The target is a nuclear transport factor 2 family protein from Lecanorineae.

Target sequence: MSHSAPSAEALTGSEGTAKGSGPTNVPDEVAILEVVNKFLSCIKNKDRALMRSLVLPSGAATLIRRSKPVHLSLDAVVQRIPVESKTEMDEQIYNCKVHVDGDLGVAWTPYLFIEDGKLNHTGTNIFNMWKTESKGWIITGVADIAREVDERAFDAFGEADEWKKSRKSR

Starting nanobody, numbered sequentially along the chain: QVQLVEYGGGSVQAGGYLRLSCVASGSVSSIFSMGWYRQAPGKERELVASIILGVLPEYADSVKGRFTISRDNAKNTVYLQMNSLKPEDTAVYYCAAELLFVQGKDYWGQGTQVTVSS

In silico complex, binder last:
Amino acid sequence: MSHSAPSAEALTGSEGTAKGSGPTNVPDEVAILEVVNKFLSCIKNKDRALMRSLVLPSGAATLIRRSKPVHLSLDAVVQRIPVESKTEMDEQIYNCKVHVDGDLGVAWTPYLFIEDGKLNHTGTNIFNMWKTESKGWIITGVADIAREVDERAFDAFGEADEWKKSRKSR
Amino acid sequence: QVQLVEYGGGSVQAGGYLRLSCVASGSVSSIFSMGWYRQAPGKERELVASIILGVLPEYADSVKGRFTISRDNAKNTVYLQMNSLKPEDTAVYYCAAELLFVQGKDYWGQGTQVTVSS
């Protein structure tokens, strides 16, 4: 529903213009989510090479498991993509929050993980982002938590209800 | 895919010890955790011990202090040192492996029998 504001068009200030735009005139928050979605697509498509290109080689992952942090390099995460498995994996993110300060970004991405069409687990990712001069945004760090599915956890997320509706509609 | 093969099962008297090993082959670089489950006749399969990346072990309460899990990442092998064995430890022991991205055990061995006589 559109609302008329007194100066919607008059707010085309210098901050909103395409200053410094490359081939795309995409806001930083959108560009960050595009990189995050490419990263997650690498799990679905089992694409180690693409995932490796999206991350800082020296970057780190901190995975909260058994109520404790487990540390991997981002390269070790890439290597754990199961390229020979026929299991269908699909990580869907929702209610994402992105913050940007110059070349620094962060994405908070609640997620549903679907295995062979069935909800396997839920959780939240944090993506630490850095805007390079040559490649745009890359991932410098990841943290996550994975939670087992139960009816209360599933129903507590409004996006989980939307996911259920999406499944029913195809 | 990952294949898991268990070794080291057998029969011992109560108070004795056994060491199980499980060798993983195939797509081993994708493995996140490895561990041992057991199933006695008429009972549900239960966790015995598991270890994430060779560094974060977890044990069932019934085996704490008696069993030790370890992992040799270079050999893609997980071990279960079972000391102070009791008749209630009698079960088929299964090796299992879990991938990073999927919750739940993705691969299972065929199992090895452990029998502890009183």
């Amino acid at each position: 529903m559109s609302h008329s504001a007194p100066s919607a068009e008059a707010l085309t200030g210098s901050e909103g213009t395409a200053k410094g735009s490359g081939p795309t005139n995409v806001p930083d928050e959108v560009a960050i989510l595009e990189v995050v979605n490419k990263f997650l697509s690498c799990i679905k498509n089992k694409d180690r090479a693409l995932m490796r290109s999206l991350v800082l080689p020296s970057g780190a992952a901190t995975l909260i498991r058994r109520s404790k942090p487990v540390h991997l390099s981002l390269d070790a995460v890439v290597q754990r993509i199961p390229v020979e498995s026929k299991t269908e994996m699909d990580e869907q993110i929702y209610n994402c929050k992105v913050h940007v300060d110059g070349d620094l970004g962060v994405a908070w991405t609640p997620y549903l993980f679907i295995e062979d069409g069935k909800l396997n687990h839920t959780g939240t990712n944090i993506f630490n982002m850095w805007k390079t001069e040559s490649k745009g945004w890359i991932i410098t760090g990841v943290a996550d938590i994975a939670r087992e599915v139960d009816e209360r956890a599933f129903d507590a997320f409004g996006e989980a209800d939307e996911w259920k509706k999406s499944r029913k509609s195809r | 895919q990952v294949q898991l093969v268990e070794y080291g099962g057998g029969s011992v008297q109560a108070g004795g010890y056994l060491r199980l090993s499980c060798v993983a082959s195939g797509s081993v670089s994708s493995i996140f955790s490895m561990g041992w489950y057991r199933q006695a006749p008429g009972k549900e399969r239960e966790l015995v011990a598991s270890i994430i990346l060779g560094v974060l072990p977890e044990y069932a309460d019934s085996v704490k202090g008696r069993f030790t899990i370890s992992r040799d990442n270079a050999k893609n092998t997980v071990y279960l040192q079972m000391n102070s064995l009791k008749p209630e430890d009698t079960a088929v022991y299964y090796c299992a492996a879990e991938l990073l991205f999927v919750q739940g055990k993705d691969y299972w061995g065929q199992g090895t029998q452990v029998t502890v006589s009183s």

Every gain, loss or tie described here, like every structure, is a computational estimate and has not been measured.

What happens to binding when the nanobody's CDR3 takes the replacement Q103->V? It likely goes down. Valine keeps the backbone hydrogen bond to target N120 and the contact with H121, and also reaches E148. Over in the binder's CDR2, however, S50, I52 and L56 each lose an interaction with target R66. A side chain that branches close to the backbone may shift how the nanobody sits. The starting design remains the baseline.

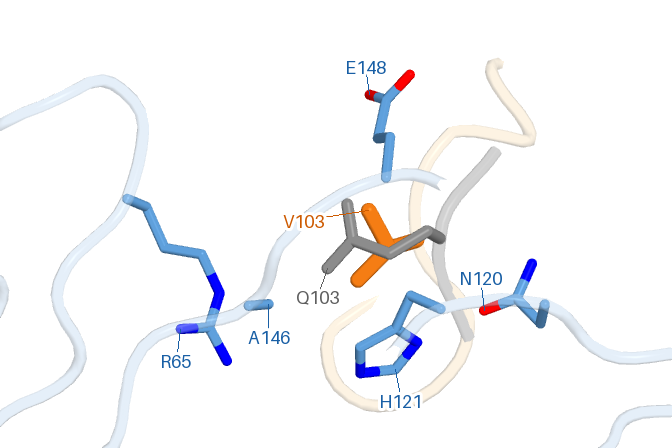
Q103->V near target N120, H121 and E148, with the old side chain gray, the new one orange and target residues blue. Dashes in these pictures mark polar contacts in a single prediction; the text goes by what most predictions agree on, which may be fewer bonds.

Is S50->L, in CDR2, likely to strengthen binding? No, it probably weakens it. Serine hydrogen-bonds to target R66, whereas leucine can only lean against it, and binder L56 loses its backbone bond to that arginine as well. New salt bridges from binder E58 and E98 apparently do not compensate for losing a small polar partner, so serine stays.

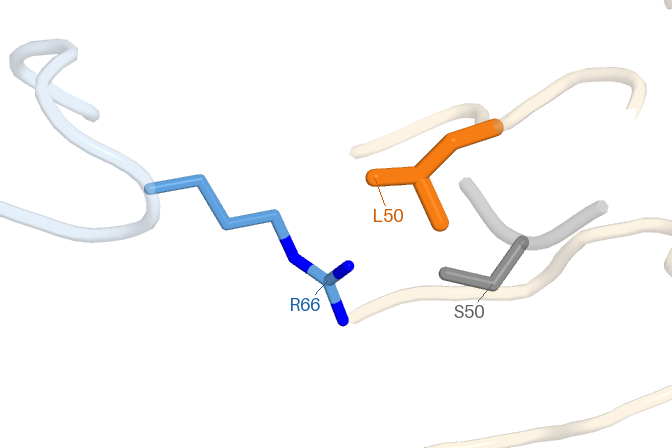
S50->L beside target R66.

Would P57->N, also in CDR2, improve, impair or maintain binding? It likely impairs it severely. Proline only grazes target R66, and asparagine finds no lasting partner. Yet the binder also loses the S50 bond to R66 and the contacts of S27 and S30 with target E84 and P82. Proline restricts the backbone, so its value may lie in shaping the loop for its neighbors. It is retained.

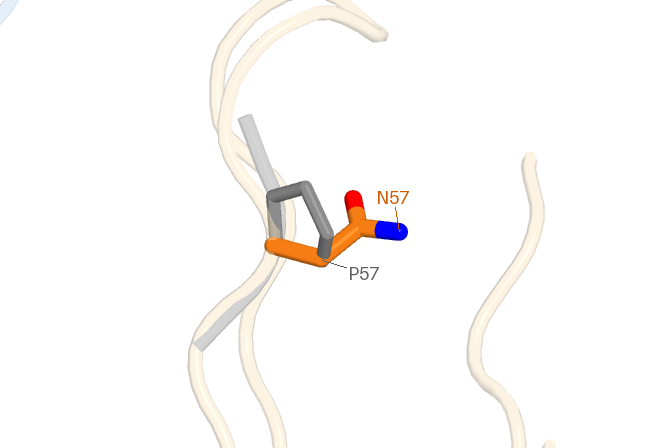
P57->N, with the old binder laid onto the new pose and no target residue close enough to draw.

True or false: relative to the baseline, would L100->V in CDR3 favor binding? False; it would strongly disfavor it. Leucine lies against V77 and R80 in a target helix, while the shorter valine reaches only R80. The hydrogen bonds from binder S27 and S50 disappear too. Leucine's extra length probably helps seat the loop on this helix, and the replacement is dropped.

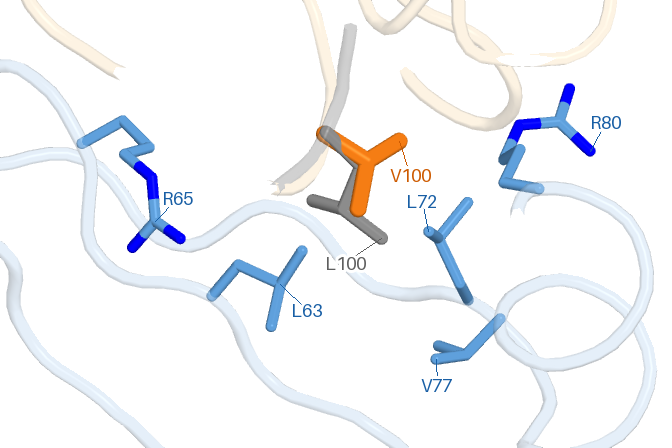
L100->V with target V77, R80, L63, R65 and L72.

How does binding respond to F101->W, at the next position in CDR3? It likely falls sharply. Phenylalanine nestles among target I43, V77, R80, I81, P82 and F113, a largely hydrophobic pocket. Tryptophan adds contact with M89 and a hydrogen bond to the R80 backbone, but lets go of I81 and P82, while binder S27 and S50 lose their hydrogen bonds. The larger ring seems to fit only by displacing the binder, so phenylalanine stays.

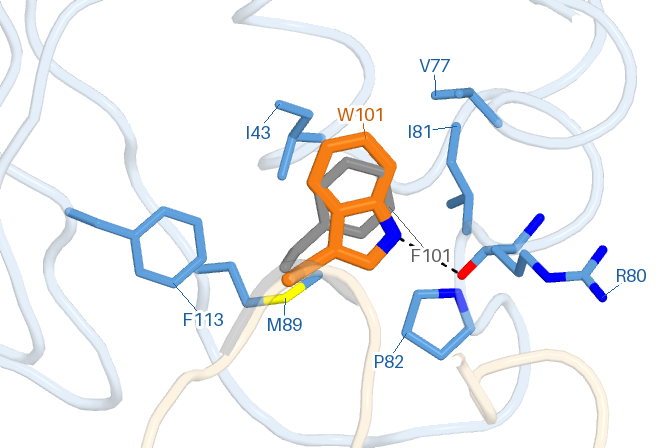
F101->W among target I43, V77, R80, I81, P82, M89 and F113.

Is D106->R, further along CDR3, likely to strengthen binding? Yes, likely. Neither aspartate nor arginine holds a persistent contact with the target, so any effect appears indirect. The neighboring binder residue K105 gains a hydrogen bond to target T87, while L100 and F101 slip away from target V77. Reversing the charge may suit the surroundings of target E115, or free the lysine to reach across, though the contacts do not settle this. The R106 design becomes the baseline.

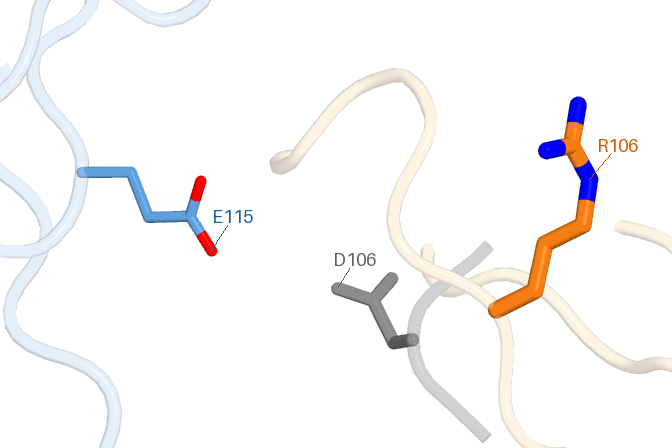
D106->R with target E115.

Does F101->G improve, impair or maintain binding on this new baseline? It likely impairs it greatly. Phenylalanine touches target I43, R80, I81, P82 and F113, but with glycine the nanobody cannot be placed reliably, so there are no new contacts to compare. Removing the side chain presumably empties the pocket and loosens the loop. The baseline keeps F101.

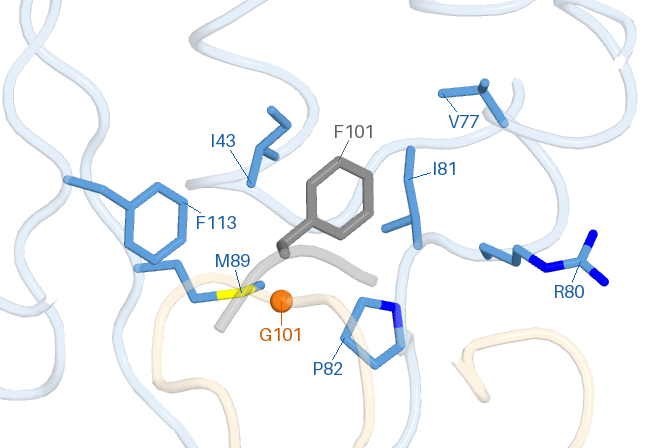
F101->G, with the variant laid onto the earlier design's pose among target I43, R80, I81, P82 and F113.

Is it true that S30->Y, in CDR1, would favor binding? No; binding would be about the same. Serine rests against target P82. Tyrosine keeps that contact, adds I81, and hydrogen-bonds to E84 and to the backbone of V83 and E84. Binder L100 and F101 also regain target V77. The contacts do not explain the tie, although polar bonds must repay the cost of displacing water and can yield little net benefit. Tyrosine is not adopted.

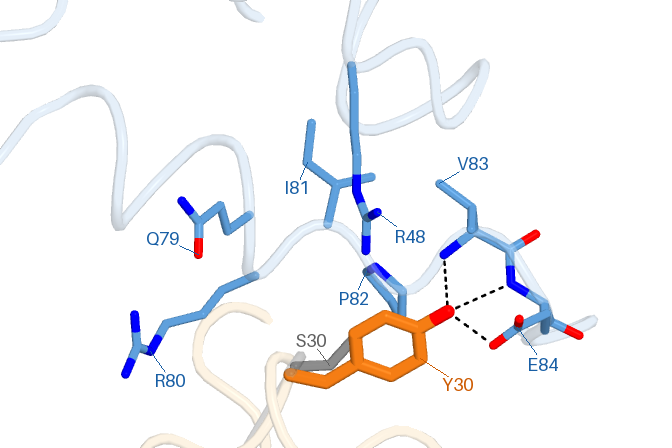
S30->Y beside target I81, P82, V83 and E84.

What happens to binding in the E58->W variant, back in CDR2? It likely goes down. Glutamate both lies along target R66 and forms a salt bridge with it. Tryptophan preserves the contact but cannot pair with the charge. Even with binder L100 and F101 touching target V77 again, the trade is unfavorable, suggesting that this arginine is better served by an acid than by a broad ring. E58 stays.

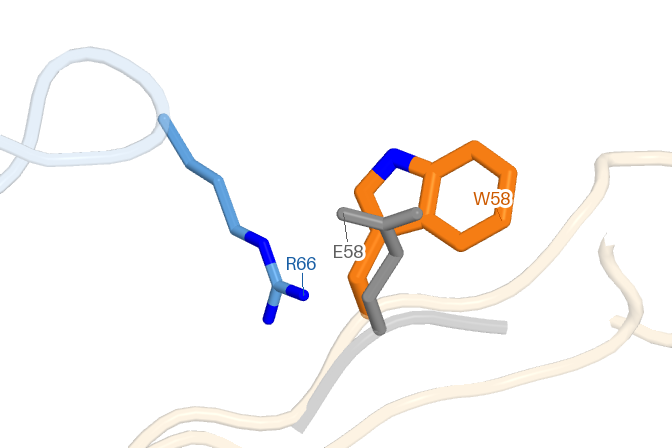
E58->W beside target R66.

Is F101->Y likely to strengthen binding? No, it probably weakens it. Tyrosine touches the same target residues as phenylalanine and adds a hydrogen bond to the backbone of V77. On paper nothing is lost, but burying a hydroxyl in a greasy pocket may cost more than that bond returns, or crowd the ring. The baseline is unchanged.

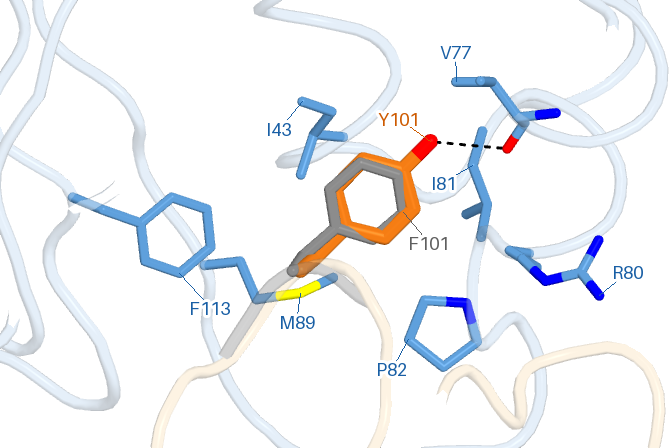
F101->Y among target I43, V77, R80, I81, P82 and F113.

With R106 now in place, would Q103->V improve, impair or maintain binding? It likely impairs it heavily. Valine retains glutamine's backbone bond to target N120 and its contacts with H121 and A146, and again adds E148. The losses lie elsewhere: binder I52 leaves target R65 and R66, and S27 loses its bond to E84. As before, valine seems to unsettle distant parts of the interface, and glutamine is kept.

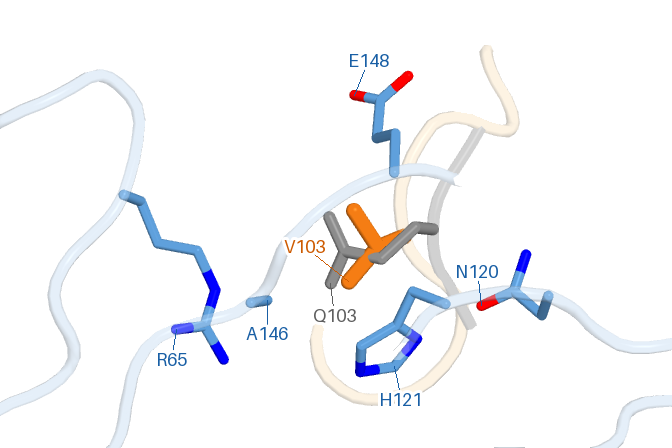
Q103->V on the R106 baseline, near target N120, H121, A146 and E148.

True or false: would the polar replacement Q103->T favor binding over the baseline? False; it would disfavor it by a wide margin. Threonine keeps the backbone bond to target N120 and touches H121, but misses A146. That loss cannot be the common explanation, since valine keeps A146 and also fares badly. Both replacements are short and branch near the backbone, so glutamine's length and flexibility may be what suits this spot. It stays.

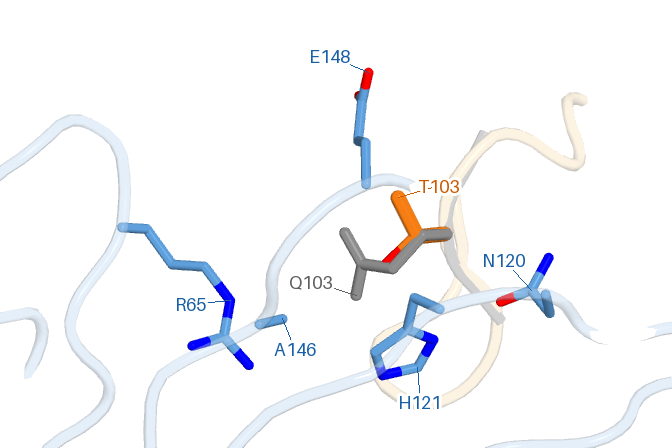
Q103->T near target N120, H121 and A146.

What does S29->K, in CDR1, do to binding? It likely stays put. Serine only brushes target R48, Q79 and R80, and lysine only brushes the last two. A flexible side chain at the rim can probably turn toward water, making its charge neither useful nor costly. The baseline keeps serine.

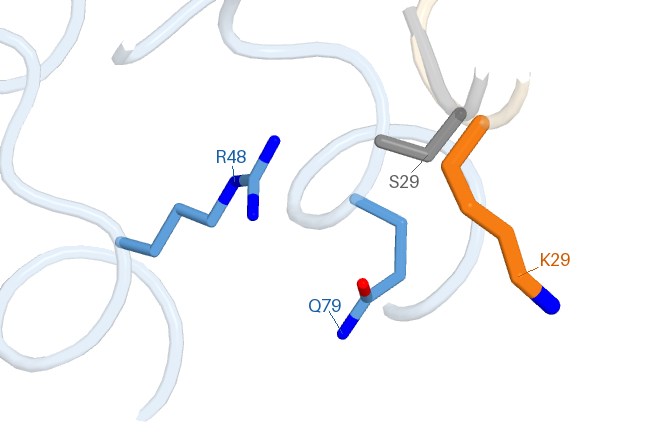
S29->K near target R48 and Q79.

Is I52->R, in CDR2, likely to strengthen binding? No, it probably weakens it. Isoleucine lies against target R65, R66 and V70. Arginine still touches R65 and hydrogen-bonds to the backbone of R65 and K68, but it gives up V70 and brings a positive charge close to R66. Binder S50 loses its bond to R66 too. Repulsion and poorer nonpolar contact plausibly outweigh the new bonds, so isoleucine remains.

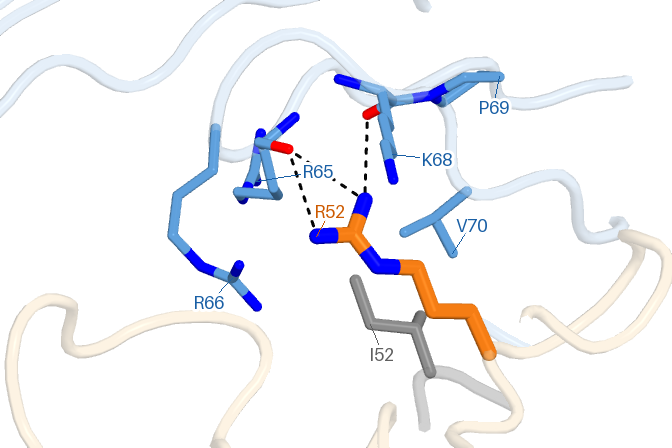
I52->R among target R65, R66, K68 and V70.

Would S50->N improve, impair or maintain binding? It likely impairs it. In this baseline, serine hydrogen-bonds to target R66 through both its side chain and its backbone. Asparagine makes no sustained contact, and binder L56 also releases R66. Together with the leucine result, this suggests that polarity alone is insufficient and that serine's small size matters. The replacement is set aside.

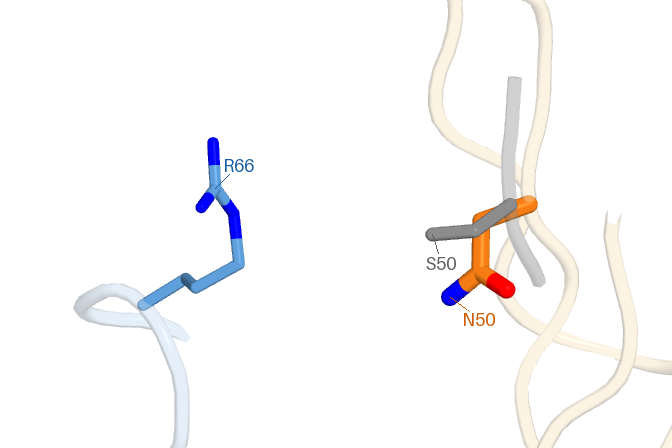
S50->N beside target R66.

Is it true that L53->M, another CDR2 replacement, would favor binding? No; it would markedly disfavor it. Leucine covers V70 and L72 on a target strand. Methionine abandons both for R80, while binder S50 and I52 lose contacts with target R66 and R65. Although both side chains are hydrophobic, the compact, branched leucine seems to match this patch better and is retained.

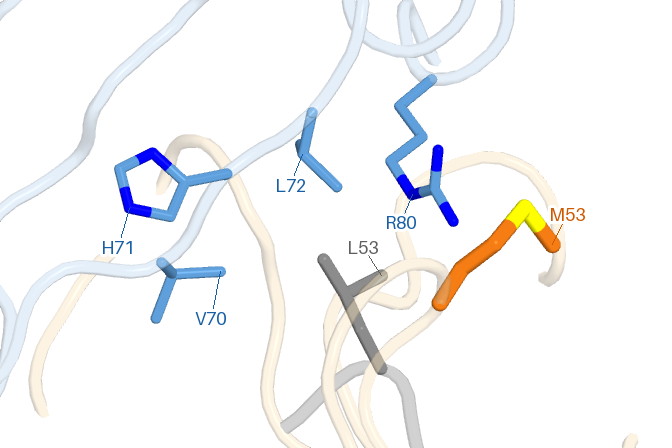
L53->M with target V70, H71, L72 and R80.

What happens to binding with S30->T in CDR1? It likely goes up. Serine rests against target P82, whereas threonine settles against R80, whose neighborhood already engages binder I31, L100 and F101. The added methyl group may fit snugly along the arginine or steady the loop. Since the much larger tyrosine only ties, placement seems to count for more than bulk here. T30 joins R106 in the baseline.

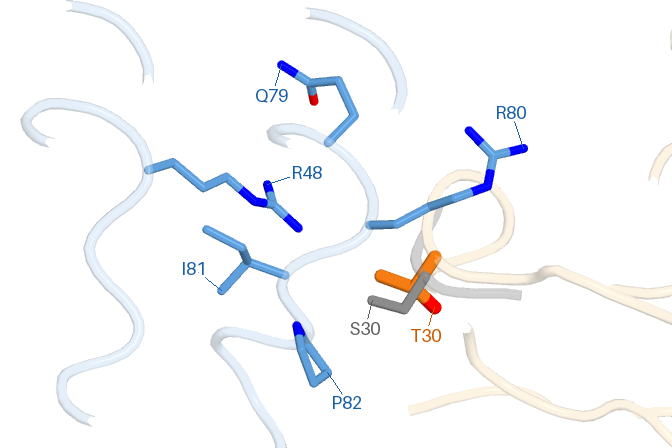
S30->T near target R80, I81 and P82.

Is F101->L likely to strengthen binding? No, it probably weakens it. Leucine keeps target I43, I81 and F113 and picks up M89, but loses R80 and P82. It supplies hydrophobic character without the flat ring that seems needed to span the pocket. Phenylalanine is kept.

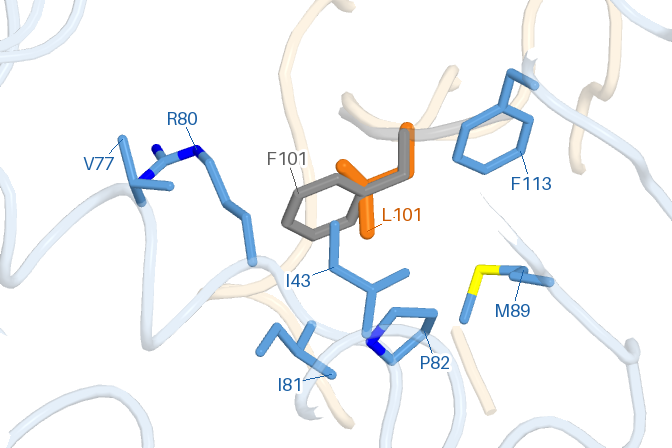
F101->L among target I43, R80, I81, P82, M89 and F113.

The best design overall carries S30->T/D106->R. It is predicted to bind far better than the starting nanobody, and its interface is modelled with confidence.

Final sequence: QVQLVEYGGGSVQAGGYLRLSCVASGSVSTIFSMGWYRQAPGKERELVASIILGVLPEYADSVKGRFTISRDNAKNTVYLQMNSLKPEDTAVYYCAAELLFVQGKRYWGQGTQVTVSS

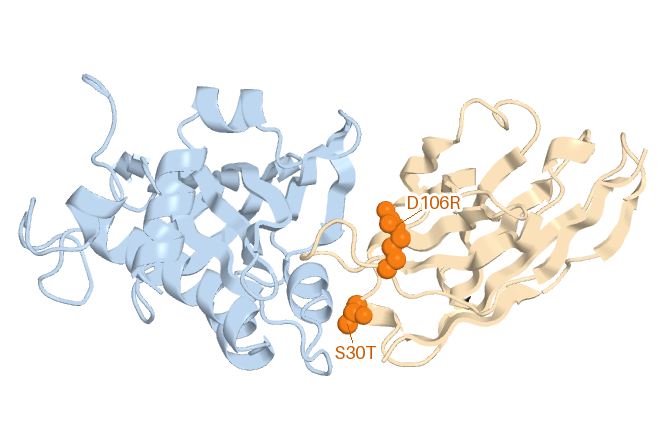
The whole final complex, with the target pale blue, the binder pale orange and the side chains changed by S30->T/D106->R as orange spheres.

What, then, does this target want from a binder? The predictions favor phenylalanine at binder position 101, filling the pocket formed by target I43, R80, I81, P82 and F113. Larger, smaller and hydroxyl-bearing alternatives all fare worse. Around it, they favor leucine at binder 100 against target R80, and glutamine at 103 beside target N120 and H121, with short branched side chains avoided at both.

Around target R65, R66 and V70, the predictions favor a mixed CDR2 surface: a small hydrogen-bonding serine at 50, an acid at 58, and branched hydrophobic residues at 52 and 53, apparently held in shape by proline at 57. The things to avoid there are extra bulk at 50, positive charge at 52, and loss of the salt bridge to target R66.

The modelled gains come from the edges: threonine at binder 30 against target R80, and arginine at 106, whose neighbor K105 forms a salt bridge with target E115 in the final design. Throughout, the predictions favor replacements that leave the central pocket and the grip on target R66 intact, and an added hydrogen bond is not in itself a sign of improvement.